The starting design is an antibody Fv modelled against an XRE family transcriptional regulator from Pseudomonadota.

Target sequence: MPYTEFQRLIGKAGLSIKEFAELLGIKPNSITNYSKQGVVPTHIAVIVALISTMKDEGLDFYPVFEKVKSYSKD

Starting design: VH: QVQLQQSGPRLVRPSQTLSLTCAISGDSITSSGFSWSWIRQSPSRGLEWLGRTMYFGTWINEYAVSVKSRITVNPDTSRNQFTLQLNSVTPEDTALYYCARGPLSVKHENGGYWGQGTLVTVSS VL: QSALTQPASVSGSPGQSITISCTGTSSDGRYISDVTWYQQHPDKAPKVLLYYNNKRPSGVSSRFSGSKSGNTASLTISGLQAEDQADYHCSSRDIRLGWVFGGGTKLTVL

Structure prediction before any mutation:
Amino acid sequence: MPYTEFQRLIGKAGLSIKEFAELLGIKPNSITNYSKQGVVPTHIAVIVALISTMKDEGLDFYPVFEKVKSYSKD
Amino acid sequence: QVQLQQSGPRLVRPSQTLSLTCAISGDSITSSGFSWSWIRQSPSRGLEWLGRTMYFGTWINEYAVSVKSRITVNPDTSRNQFTLQLNSVTPEDTALYYCARGPLSVKHENGGYWGQGTLVTVSS
Amino acid sequence: QSALTQPASVSGSPGQSITISCTGTSSDGRYISDVTWYQQHPDKAPKVLLYYNNKRPSGVSSRFSGSKSGNTASLTISGLQAEDQADYHCSSRDIRLGWVFGGGTKLTVL
């Protein structure tokens, strides 16, 4: 996924890049590397595409992330 | 027709736990596509969302950062109700408390089902 | 301070149109989520007027309409009537704070 498409899909979901990184629990340096390379890894691309698709369908995507957190004690 | 009926004490002493109950009629608390929230209102802070519980294959809770260390929202499916517990209250927690149903999808009409409100005073 | 900014008051005459704004003020430069608008009369619970920016629940007059552009959402009340005199609130989702409300707008019908 090109970095520009990644930015577009995150924006469509109503998130900043920093907010997306926080939502996934990934480091800002990972986002900096994607910007520098101009491409986004497939697993990150799938996540942002799913979030964007949920947004297009009018679905609240936040419960998905809260459910995943509930499997972790920390 | 969905209705939310609140109950609980109106006076709580500082350092104690504020406990409120919201009973649901006309729908099930496990109905797909909804979340169940507590909101409070005060003159100094306006409307504040406190937290929600929702059934998303399992029970999931989400809390406002401002109260996260002190709050619990519990569903009770056998009584078709949900509760608020707010620990270690201070006079700053004095407010009109509401329970409310919110949609998780645009496909569900948000009719804005709110409880009648409970004015809770925190005072010695 | 509220993460959503509303004017403290707005006034209009019967039959006119008025608009109430709701603007996100995130340090990251935008608010995230679809806006819900509420009407609140004195001593009553808030009532949903619009959700997902512009959708009306059953029983809400078509005089109430909504839009969102960039970081600002707007509630428009056309054909202003005396019973429209109330407090109006907006809400949206913030990733860190959860659901957030604007400070509210008191509408006076002159």
């Amino acid at each position: 996924m090109p970095y520009t498409e990644f930015q577009r899909l995150i924006g469509k979901a109503g998130l900043s890049i920093k907010e997306f990184a926080e939502l996934l629990g990934i480091k800002p340096n990972s986002i900096t590397n994607y910007s520098k390379q101009g491409v986004v890894p497939t697993h990150i691309a799938v996540i942002v595409a799913l979030i964007s698709t949920m947004k297009d369908e009018g679905l609240d995507f936040y419960p998905v992330f809260e459910k995943v957190k509930s499997y972790s004690k920390d | 027709q969905v209705q939310l009926q609140q109950s609980g004490p109106r006076l709580v002493r500082p350092s104690q736990t504020l406990s409120l109950t919201c009973a649901i009629s006309g729908d099930s608390i496990t109905s797909s596509g909804f979340s169940w929230s507590w909101i409070r209102q005060s003159p100094s802070r306006g409307l504040e969302w406190l937290g929600r519980t929702m059934y998303f294959g399992t029970w999931i809770n989400e809390y406002a950062v401002s109260v996260k260390s002190r709050i619990t929202v519990n569903p009770d499916t056998s009584r078709n109700q949900f509760t608020l517990q707010l620990n270690s209250v201070t006079p700053e927690d004095t407010a009109l408390y509401y329970c409310a149903r919110g949609p998780l999808s645009v496909k569900h009409e948000n009719g804005g089902y709110w409880g009648q409100g409970t004015l809770v005073t925190v005072s010695s | 301070q509220s993460a959503l900014t509303q004017p403290a008051s707005v006034s209009g005459s019967p039959g006119q149109s008025i608009t109430i704004s709701c603007t996100g003020t995130s340090s990251d430069g935008r608010y995230i989520s679809d806006v819900t608008w509420y009407q609140q009369h004195p001593d009553k619970a808030p009532k949903v007027l619009l959700y997902y920016n512009n959708k009306r629940p059953s029983g809400v007059s078509s005089r109430f309409s909504g839009s969102k552009s960039g970081n600002t959402a707007s509630l428009t009340i056309s054909g202003l009537q005396a019973e429209d005199q109330a407090d109006y609130h907006c809400s949206s989702r913030d990733i860190r704070l959860g659901w957030v409300f604007g400070g509210g707008t008191k509408l006076t019908v002159l």

All structures and binding outcomes here are computed, not measured. Numbering runs sequentially along each chain.

Heavy-chain R52 forms a salt bridge with target D60, while heavy-chain L104 and V106 make backbone hydrogen bonds to the same loop at D60 and G58. Heavy-chain M54, F56 and I60 lie along the target helix from P63 to K67. Light-chain D28, D34 and R96 pair with target K18, K55 and E22, respectively, and light-chain R93 and I95 meet target Y62. Each candidate is compared with the reference, the best design so far.

Is heavy-chain I29→V + E109→Y, at two positions with no steady target contact, worse at binding than the starting design?

No, it is predicted to bind better and becomes the reference. Neither new residue holds a contact with the target, so contacts do not explain the gain.

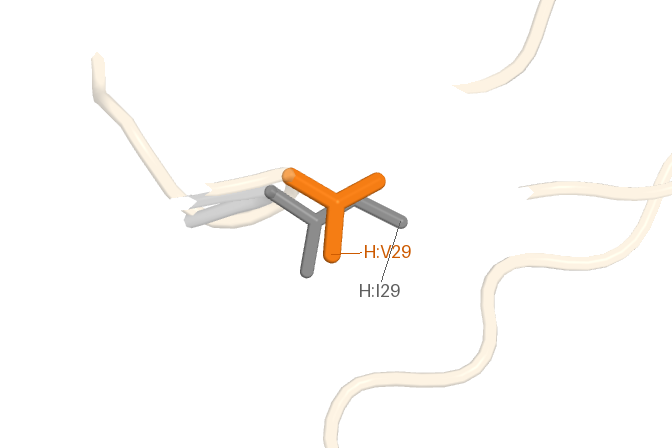
Heavy-chain I29→V, with the old side chain gray and the new one orange; target residues, blue in close-ups, are too distant to appear. Here and below, any dashes link polar atoms that lie close in one sampled model; the text counts only contacts that most of the models share.

Heavy-chain F56→S + L104→N replaces a ring lying on target P63, V64 and K67 and a leucine against target D60. Should I worry about binding?

Yes, it is predicted to worsen, and the reference stays. The candidate cannot be placed confidently. Trading two hydrophobic side chains for polar ones may remove useful packing.

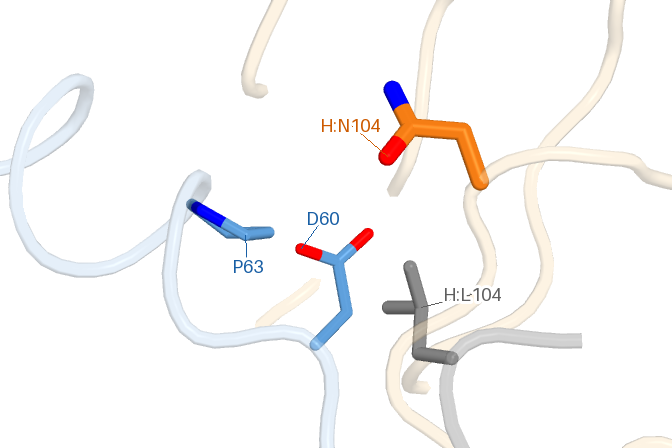
Heavy-chain L104→N, overlaid on the earlier pose beside target D60 and P63.

Light-chain D94 sits near target E19, and light-chain I95 touches target E19, E22, L23 and Y62. Would D94→S + I95→V be preferred over the reference?

Yes, modelled binding improves, and both mutations carry forward. Valine keeps the same neighbours and serine grazes target Y62, although light-chain D28 loses a hydrogen bond to target S16. Less repulsion between acids, a better fit for valine, or both could be responsible.

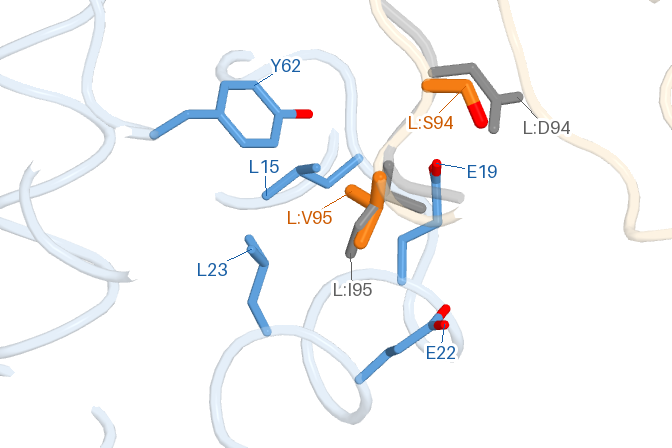
Light-chain D94→S + I95→V near target E19, E22, L23 and Y62.

Does heavy-chain R52→N + light-chain D34→L, replacing the salt-bridge partners of target D60 and K55, favour or disfavour binding?

It strongly disfavours predicted binding and is dropped. No reliable pose emerges, plausibly because neither neutral replacement can complement the target's charge.

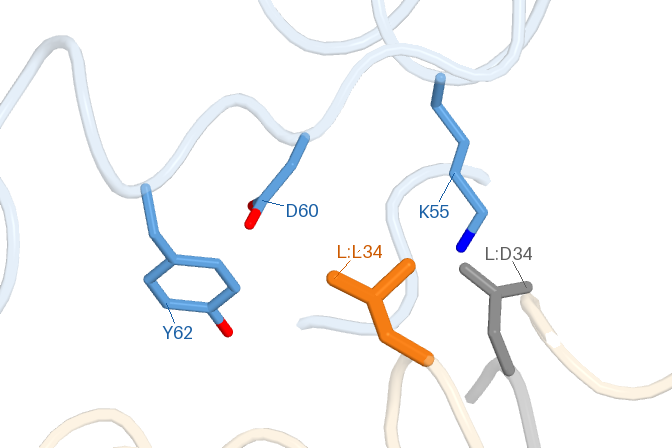
Light-chain D34→L with target K55, D60 and Y62.

Heavy-chain G33 has no steady contact, light-chain R30 rests on target E19, and light-chain W99 brushes target D60. Would swapping to heavy-chain G33→A + light-chain R30→G + W99→F improve our hit?

Yes, it is a predicted improvement and becomes the reference. The new glycine only skims target E19, and the alanine and phenylalanine make no lasting contact. The cause is not apparent from the interface.

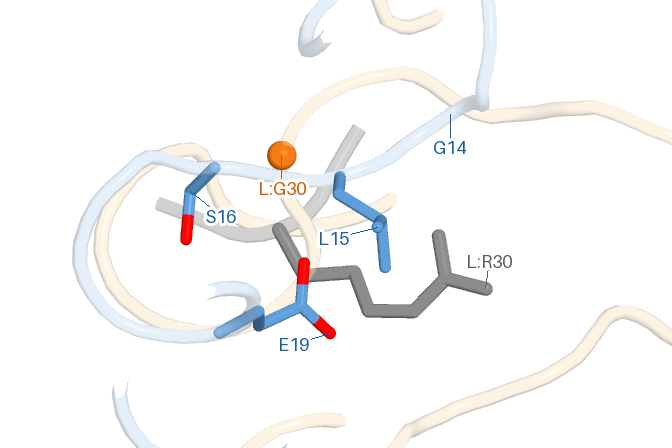
Light-chain R30→G near target G14, L15, S16 and E19.

Light-chain S33 touches target G14 and hydrogen-bonds to target K55, the partner of light-chain D34. Light-chain V95 sits against target E19, E22, L23 and Y62. Is light-chain S33→N + D34→E + V95→I worse than the reference?

Yes, it is predicted to be far worse and is discarded. Asparagine bonds to the backbone of target G14 instead of K55, glutamate keeps the salt bridge, and isoleucine loses target L23. The larger side chains may fit poorly despite their similar chemistry.

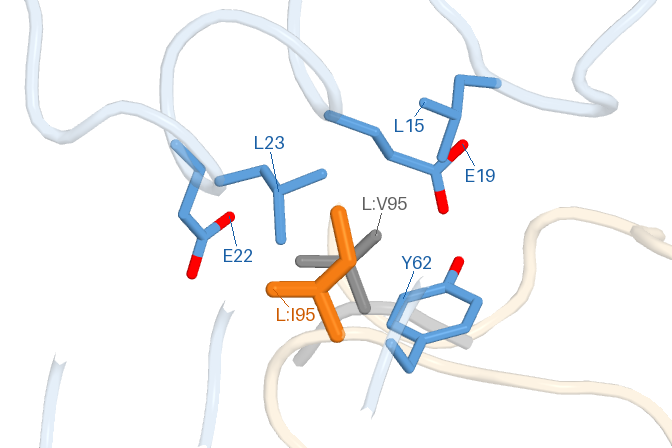
Light-chain V95→I among target E19, E22, L23 and Y62.

Should I fear heavy-chain L104→H + light-chain V95→M, given that the leucine lies on target D60 and the valine on the target patch around L23 and Y62?

Yes, binding is expected to weaken, so the reference stands. Histidine preserves the backbone bond and packing, while methionine adds target L15. Reaching more of the target may not repay the cost of accommodating a long, flexible side chain, though histidine could also be responsible.

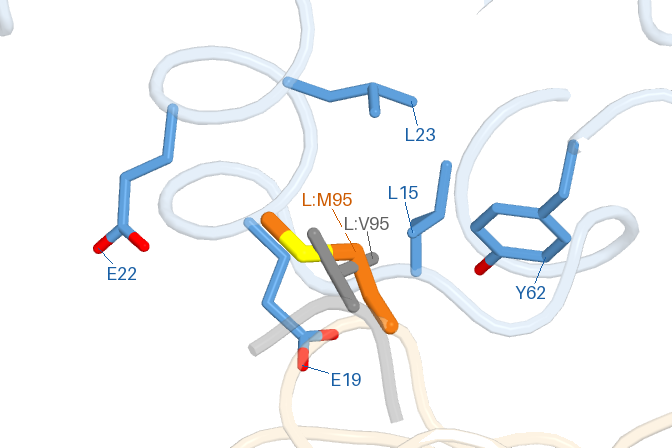
Light-chain V95→M beside target L15, E19, L23 and Y62.

Light-chain G29 makes no steady contact, and light-chain G30 just reaches target E19. Would G29→F + G30→H be preferred for engaging the target?

No, predicted binding is about the same, and the reference is kept. Phenylalanine finds no stable partner and histidine only grazes target S16, suggesting room for bulk but little to gain from it.

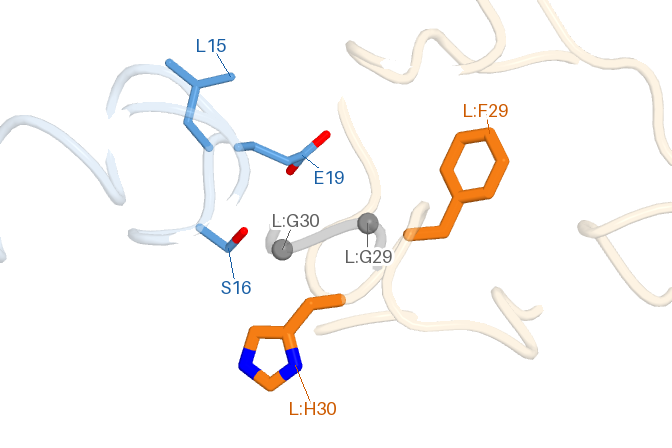
Light-chain G29→F + G30→H near target L15, S16 and E19.

Heavy-chain F56 covers target P63, V64 and K67, and light-chain Y31 lies over target G11 and G14. Does F56→L + Y31→G help or hinder binding?

It hinders binding in the model and is not kept. Leucine retains only target P63, without the backbone hydrogen bond to K67, and glycine merely brushes target E19. Heavy-chain K107 also loses its salt bridge to target E57. Reduced packing is a likely cause.

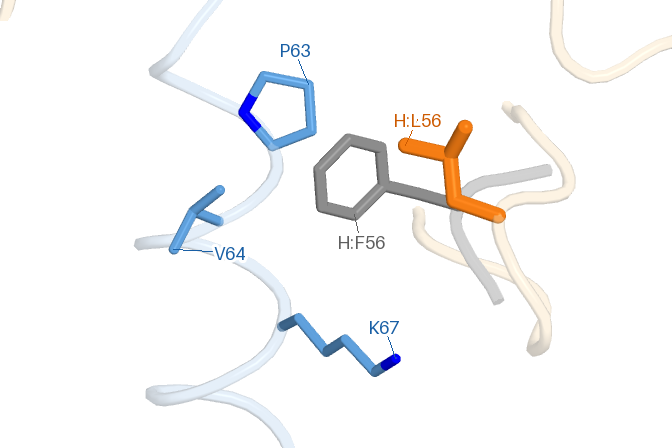
Heavy-chain F56→L with target P63, V64 and K67.

Would switching to heavy-chain S31→N + light-chain Y31→G be an advance, where the serine has no steady contact and the tyrosine covers target G11 and G14?

No, it is a predicted setback and is set aside. Neither replacement engages the target, and heavy-chain K107 again loses target E57. A second decline involving light-chain Y31→G casts suspicion on glycine, without isolating it.

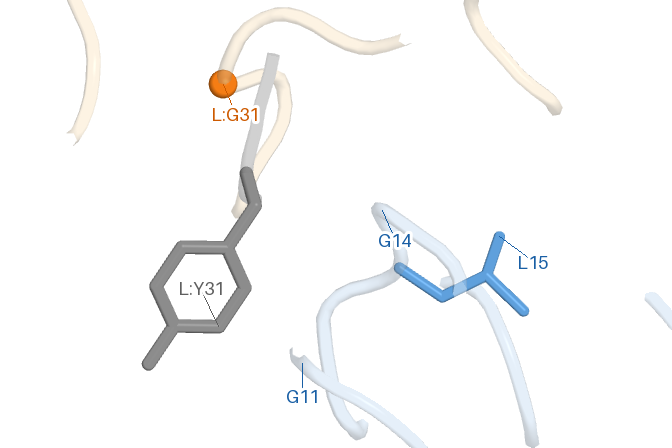
Light-chain Y31→G beside target G11, G14 and L15.

Heavy-chain P103 grazes target D60, heavy-chain L104 rests against it, and light-chain Y31 meets target G11 and G14. Is P103→N + L104→V + Y31→L a weaker binder?

Yes, by prediction, so the reference remains. Asparagine makes no steady contact, valine keeps the backbone bond to target D60 but not the packing, and the new leucine shifts to target G14 and L15. Looser coverage of target D60 may contribute.

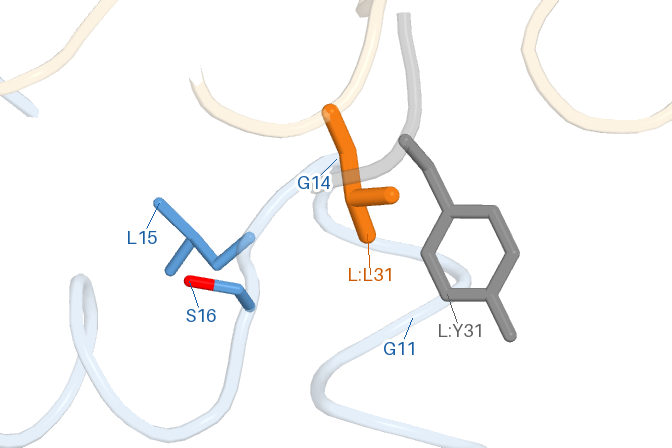
Light-chain Y31→L near target G11, G14, L15 and S16.

Heavy-chain R52 pairs with target D60, light-chain G30 skims target E19, and light-chain R93 leans on target Y62. Might R52→S + G30→T + R93→I wreck binding?

Yes, predicted binding falls sharply, and the candidate is dropped. Its placement is too uncertain for contacts to be read. Losing the charge opposite target D60 is one plausible cause, and losing the long side chain against target Y62 is another.

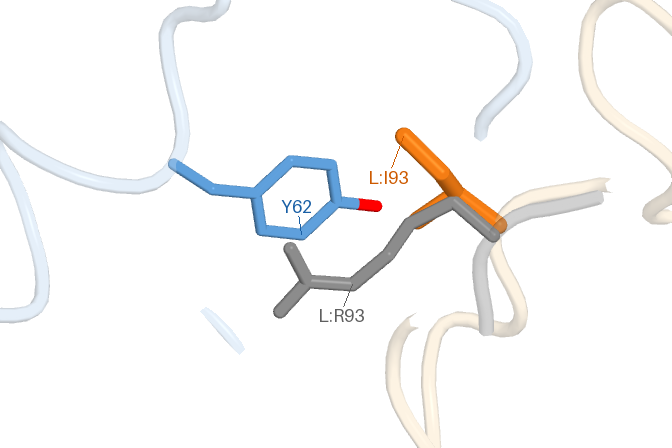
Light-chain R93→I, overlaid on the earlier pose beside target Y62.

Heavy-chain I60 touches target E66 and K67, and light-chain D34 pairs with target K55. Would I60→T + D34→L be the better choice?

No, the reference is expected to bind far better and stays. Threonine keeps the same neighbours, while leucine touches target K55 but cannot form a salt bridge. That missing charge pair seems the likelier cause.

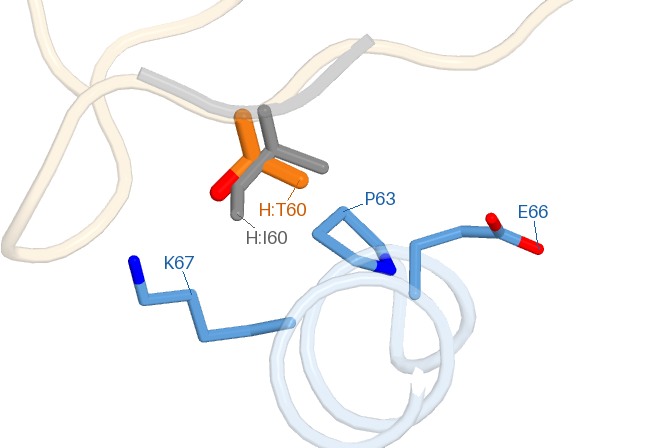
Heavy-chain I60→T with target P63, E66 and K67.

Does light-chain Y31→F + V95→I favour binding, with the tyrosine starting on target G11 and G14 and the valine on target E19, E22, L23 and Y62?

No, it strongly disfavours modelled binding and is discarded. Phenylalanine moves to target L15 and S16, and isoleucine gains target L15 but loses L23. Both returns to isoleucine accompany large declines, suggesting a tight fit, although the missing tyrosine hydroxyl may matter too.

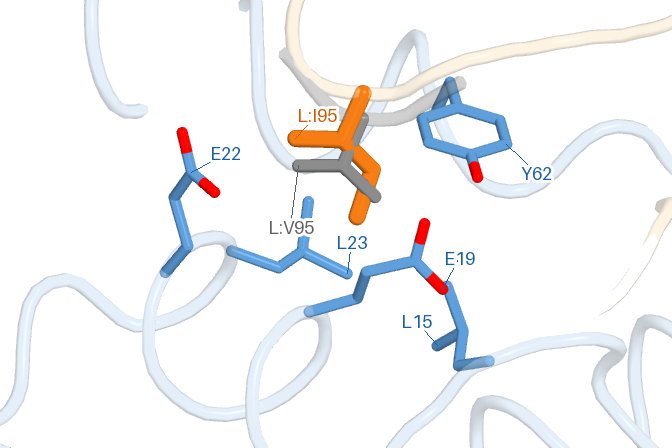
Light-chain V95→I beside target L15, E19, E22, L23 and Y62.

Heavy-chain I60 lies against target E66 and K67, while light-chain G29 has no steady partner. Would adopting I60→D + G29→H improve our hit?

No, it is a computed step back and is not adopted. Aspartate gains a salt bridge to target K67 but leaves target E66, and histidine hardly reaches target E19. The new charge pair may not offset lost hydrophobic packing beside an acidic neighbour.

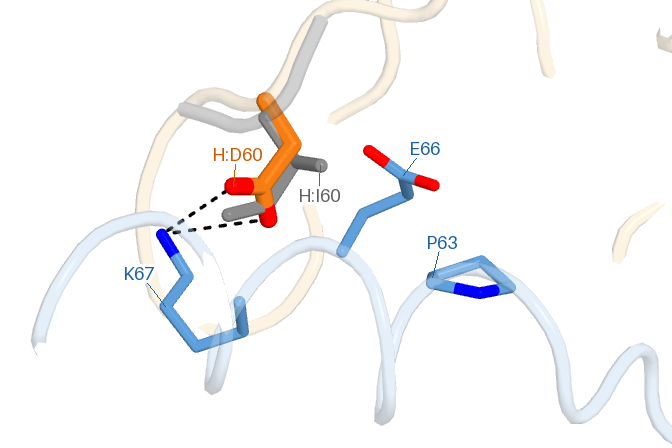
Heavy-chain I60→D near target P63, E66 and K67.

Heavy-chain R52 bridges to target D60, light-chain S33 meets target G14 and K55, and light-chain R93 touches target Y62. Is R52→Y + S33→L + R93→F worse at binding?

Yes, it is predicted to be much worse, and the reference holds. No dependable pose is found. Bulky neutral groups probably cannot replace the salt bridge and hydrogen bond.

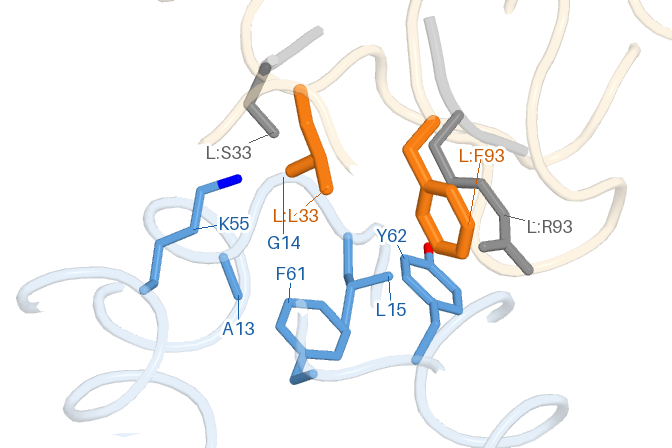
Light-chain S33→L + R93→F, overlaid on the earlier pose near target G14, K55 and Y62.

Heavy-chain F56 covers target P63, V64 and K67, heavy-chain V106 holds target G58, and light-chain D28 now only brushes target E19. Is F56→A + V106→H + D28→H cause for concern?

Yes, binding is predicted to worsen, and nothing carries forward. Both histidines preserve the earlier contacts, but alanine scarcely reaches target K67. Loss of the ring is the most evident explanation.

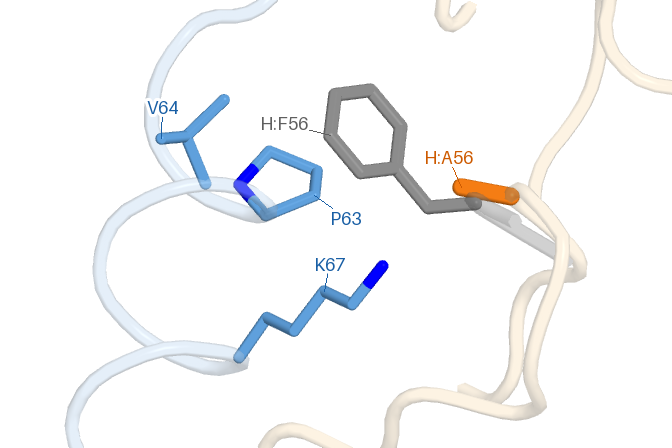
Heavy-chain F56→A with target P63, V64 and K67.

Light-chain S27 grazes target K18, and light-chain Y31 rests on target G11 and G14. Would S27→D + Y31→S be preferred over the reference?

No, the two are comparable in predicted binding, so the reference stays. Aspartate makes no steady contact, while the new serine hydrogen-bonds to target E19. Those polar contacts may compensate for the lost ring.

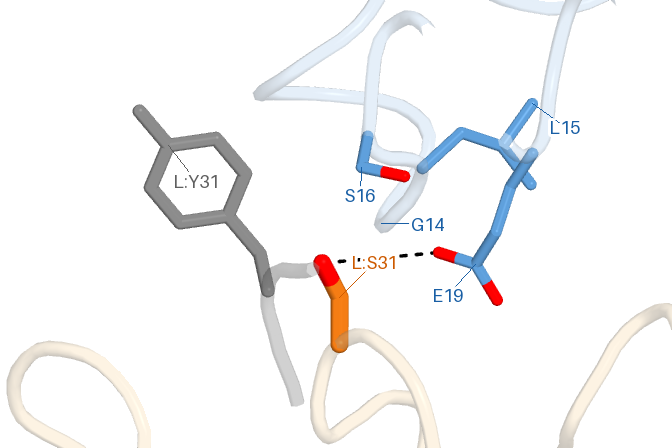
Light-chain Y31→S near target G14, S16 and E19, with the old binder overlaid on the new pose.

The best design overall carries heavy-chain I29→V + G33→A + E109→Y and light-chain R30→G + D94→S + I95→V + W99→F. It is predicted to bind far better than the start, with moderate confidence in its modelled interface.

Final design: VH: QVQLQQSGPRLVRPSQTLSLTCAISGDSVTSSAFSWSWIRQSPSRGLEWLGRTMYFGTWINEYAVSVKSRITVNPDTSRNQFTLQLNSVTPEDTALYYCARGPLSVKHYNGGYWGQGTLVTVSS VL: QSALTQPASVSGSPGQSITISCTGTSSDGGYISDVTWYQQHPDKAPKVLLYYNNKRPSGVSSRFSGSKSGNTASLTISGLQAEDQADYHCSSRSVRLGFVFGGGTKLTVL

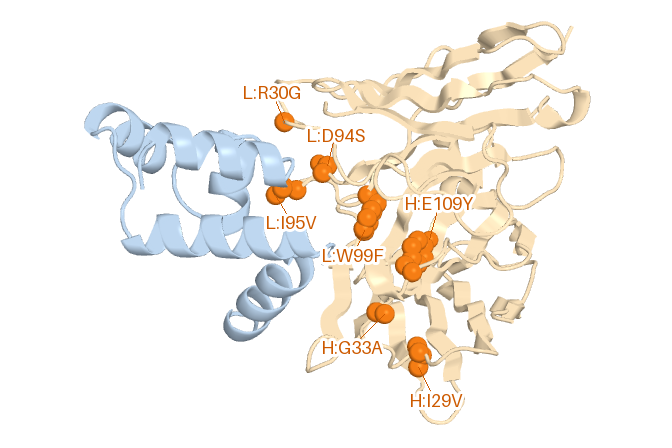
The final complex, with the target pale blue, the binder pale orange and side chains that differ from the start as orange spheres.

What does this target want from a binder?

The predictions favour arginine at heavy-chain 52 opposite target D60 and aspartate at light-chain 34 opposite target K55, supported by a serine at light-chain 33. They favour phenylalanine at heavy-chain 56 and isoleucine at heavy-chain 60 along the target's P63 to K67 helix. Heavy-chain L104 and V106 hold the adjoining target loop through backbone bonds, with the leucine also covering D60. Near target Y62, the preferred light-chain arrangement is R93, a neutral serine at 94 and a compact valine at 95. Light-chain 31 fares best as tyrosine or serine, while light-chain 29 and 30 appear tolerant.

Because mutations always come in groups, each preference is an inference. On that basis, the predictions argue against altering the partners of target D60 and K55, shrinking heavy-chain F56, enlarging light-chain V95 or reducing light-chain Y31 to glycine.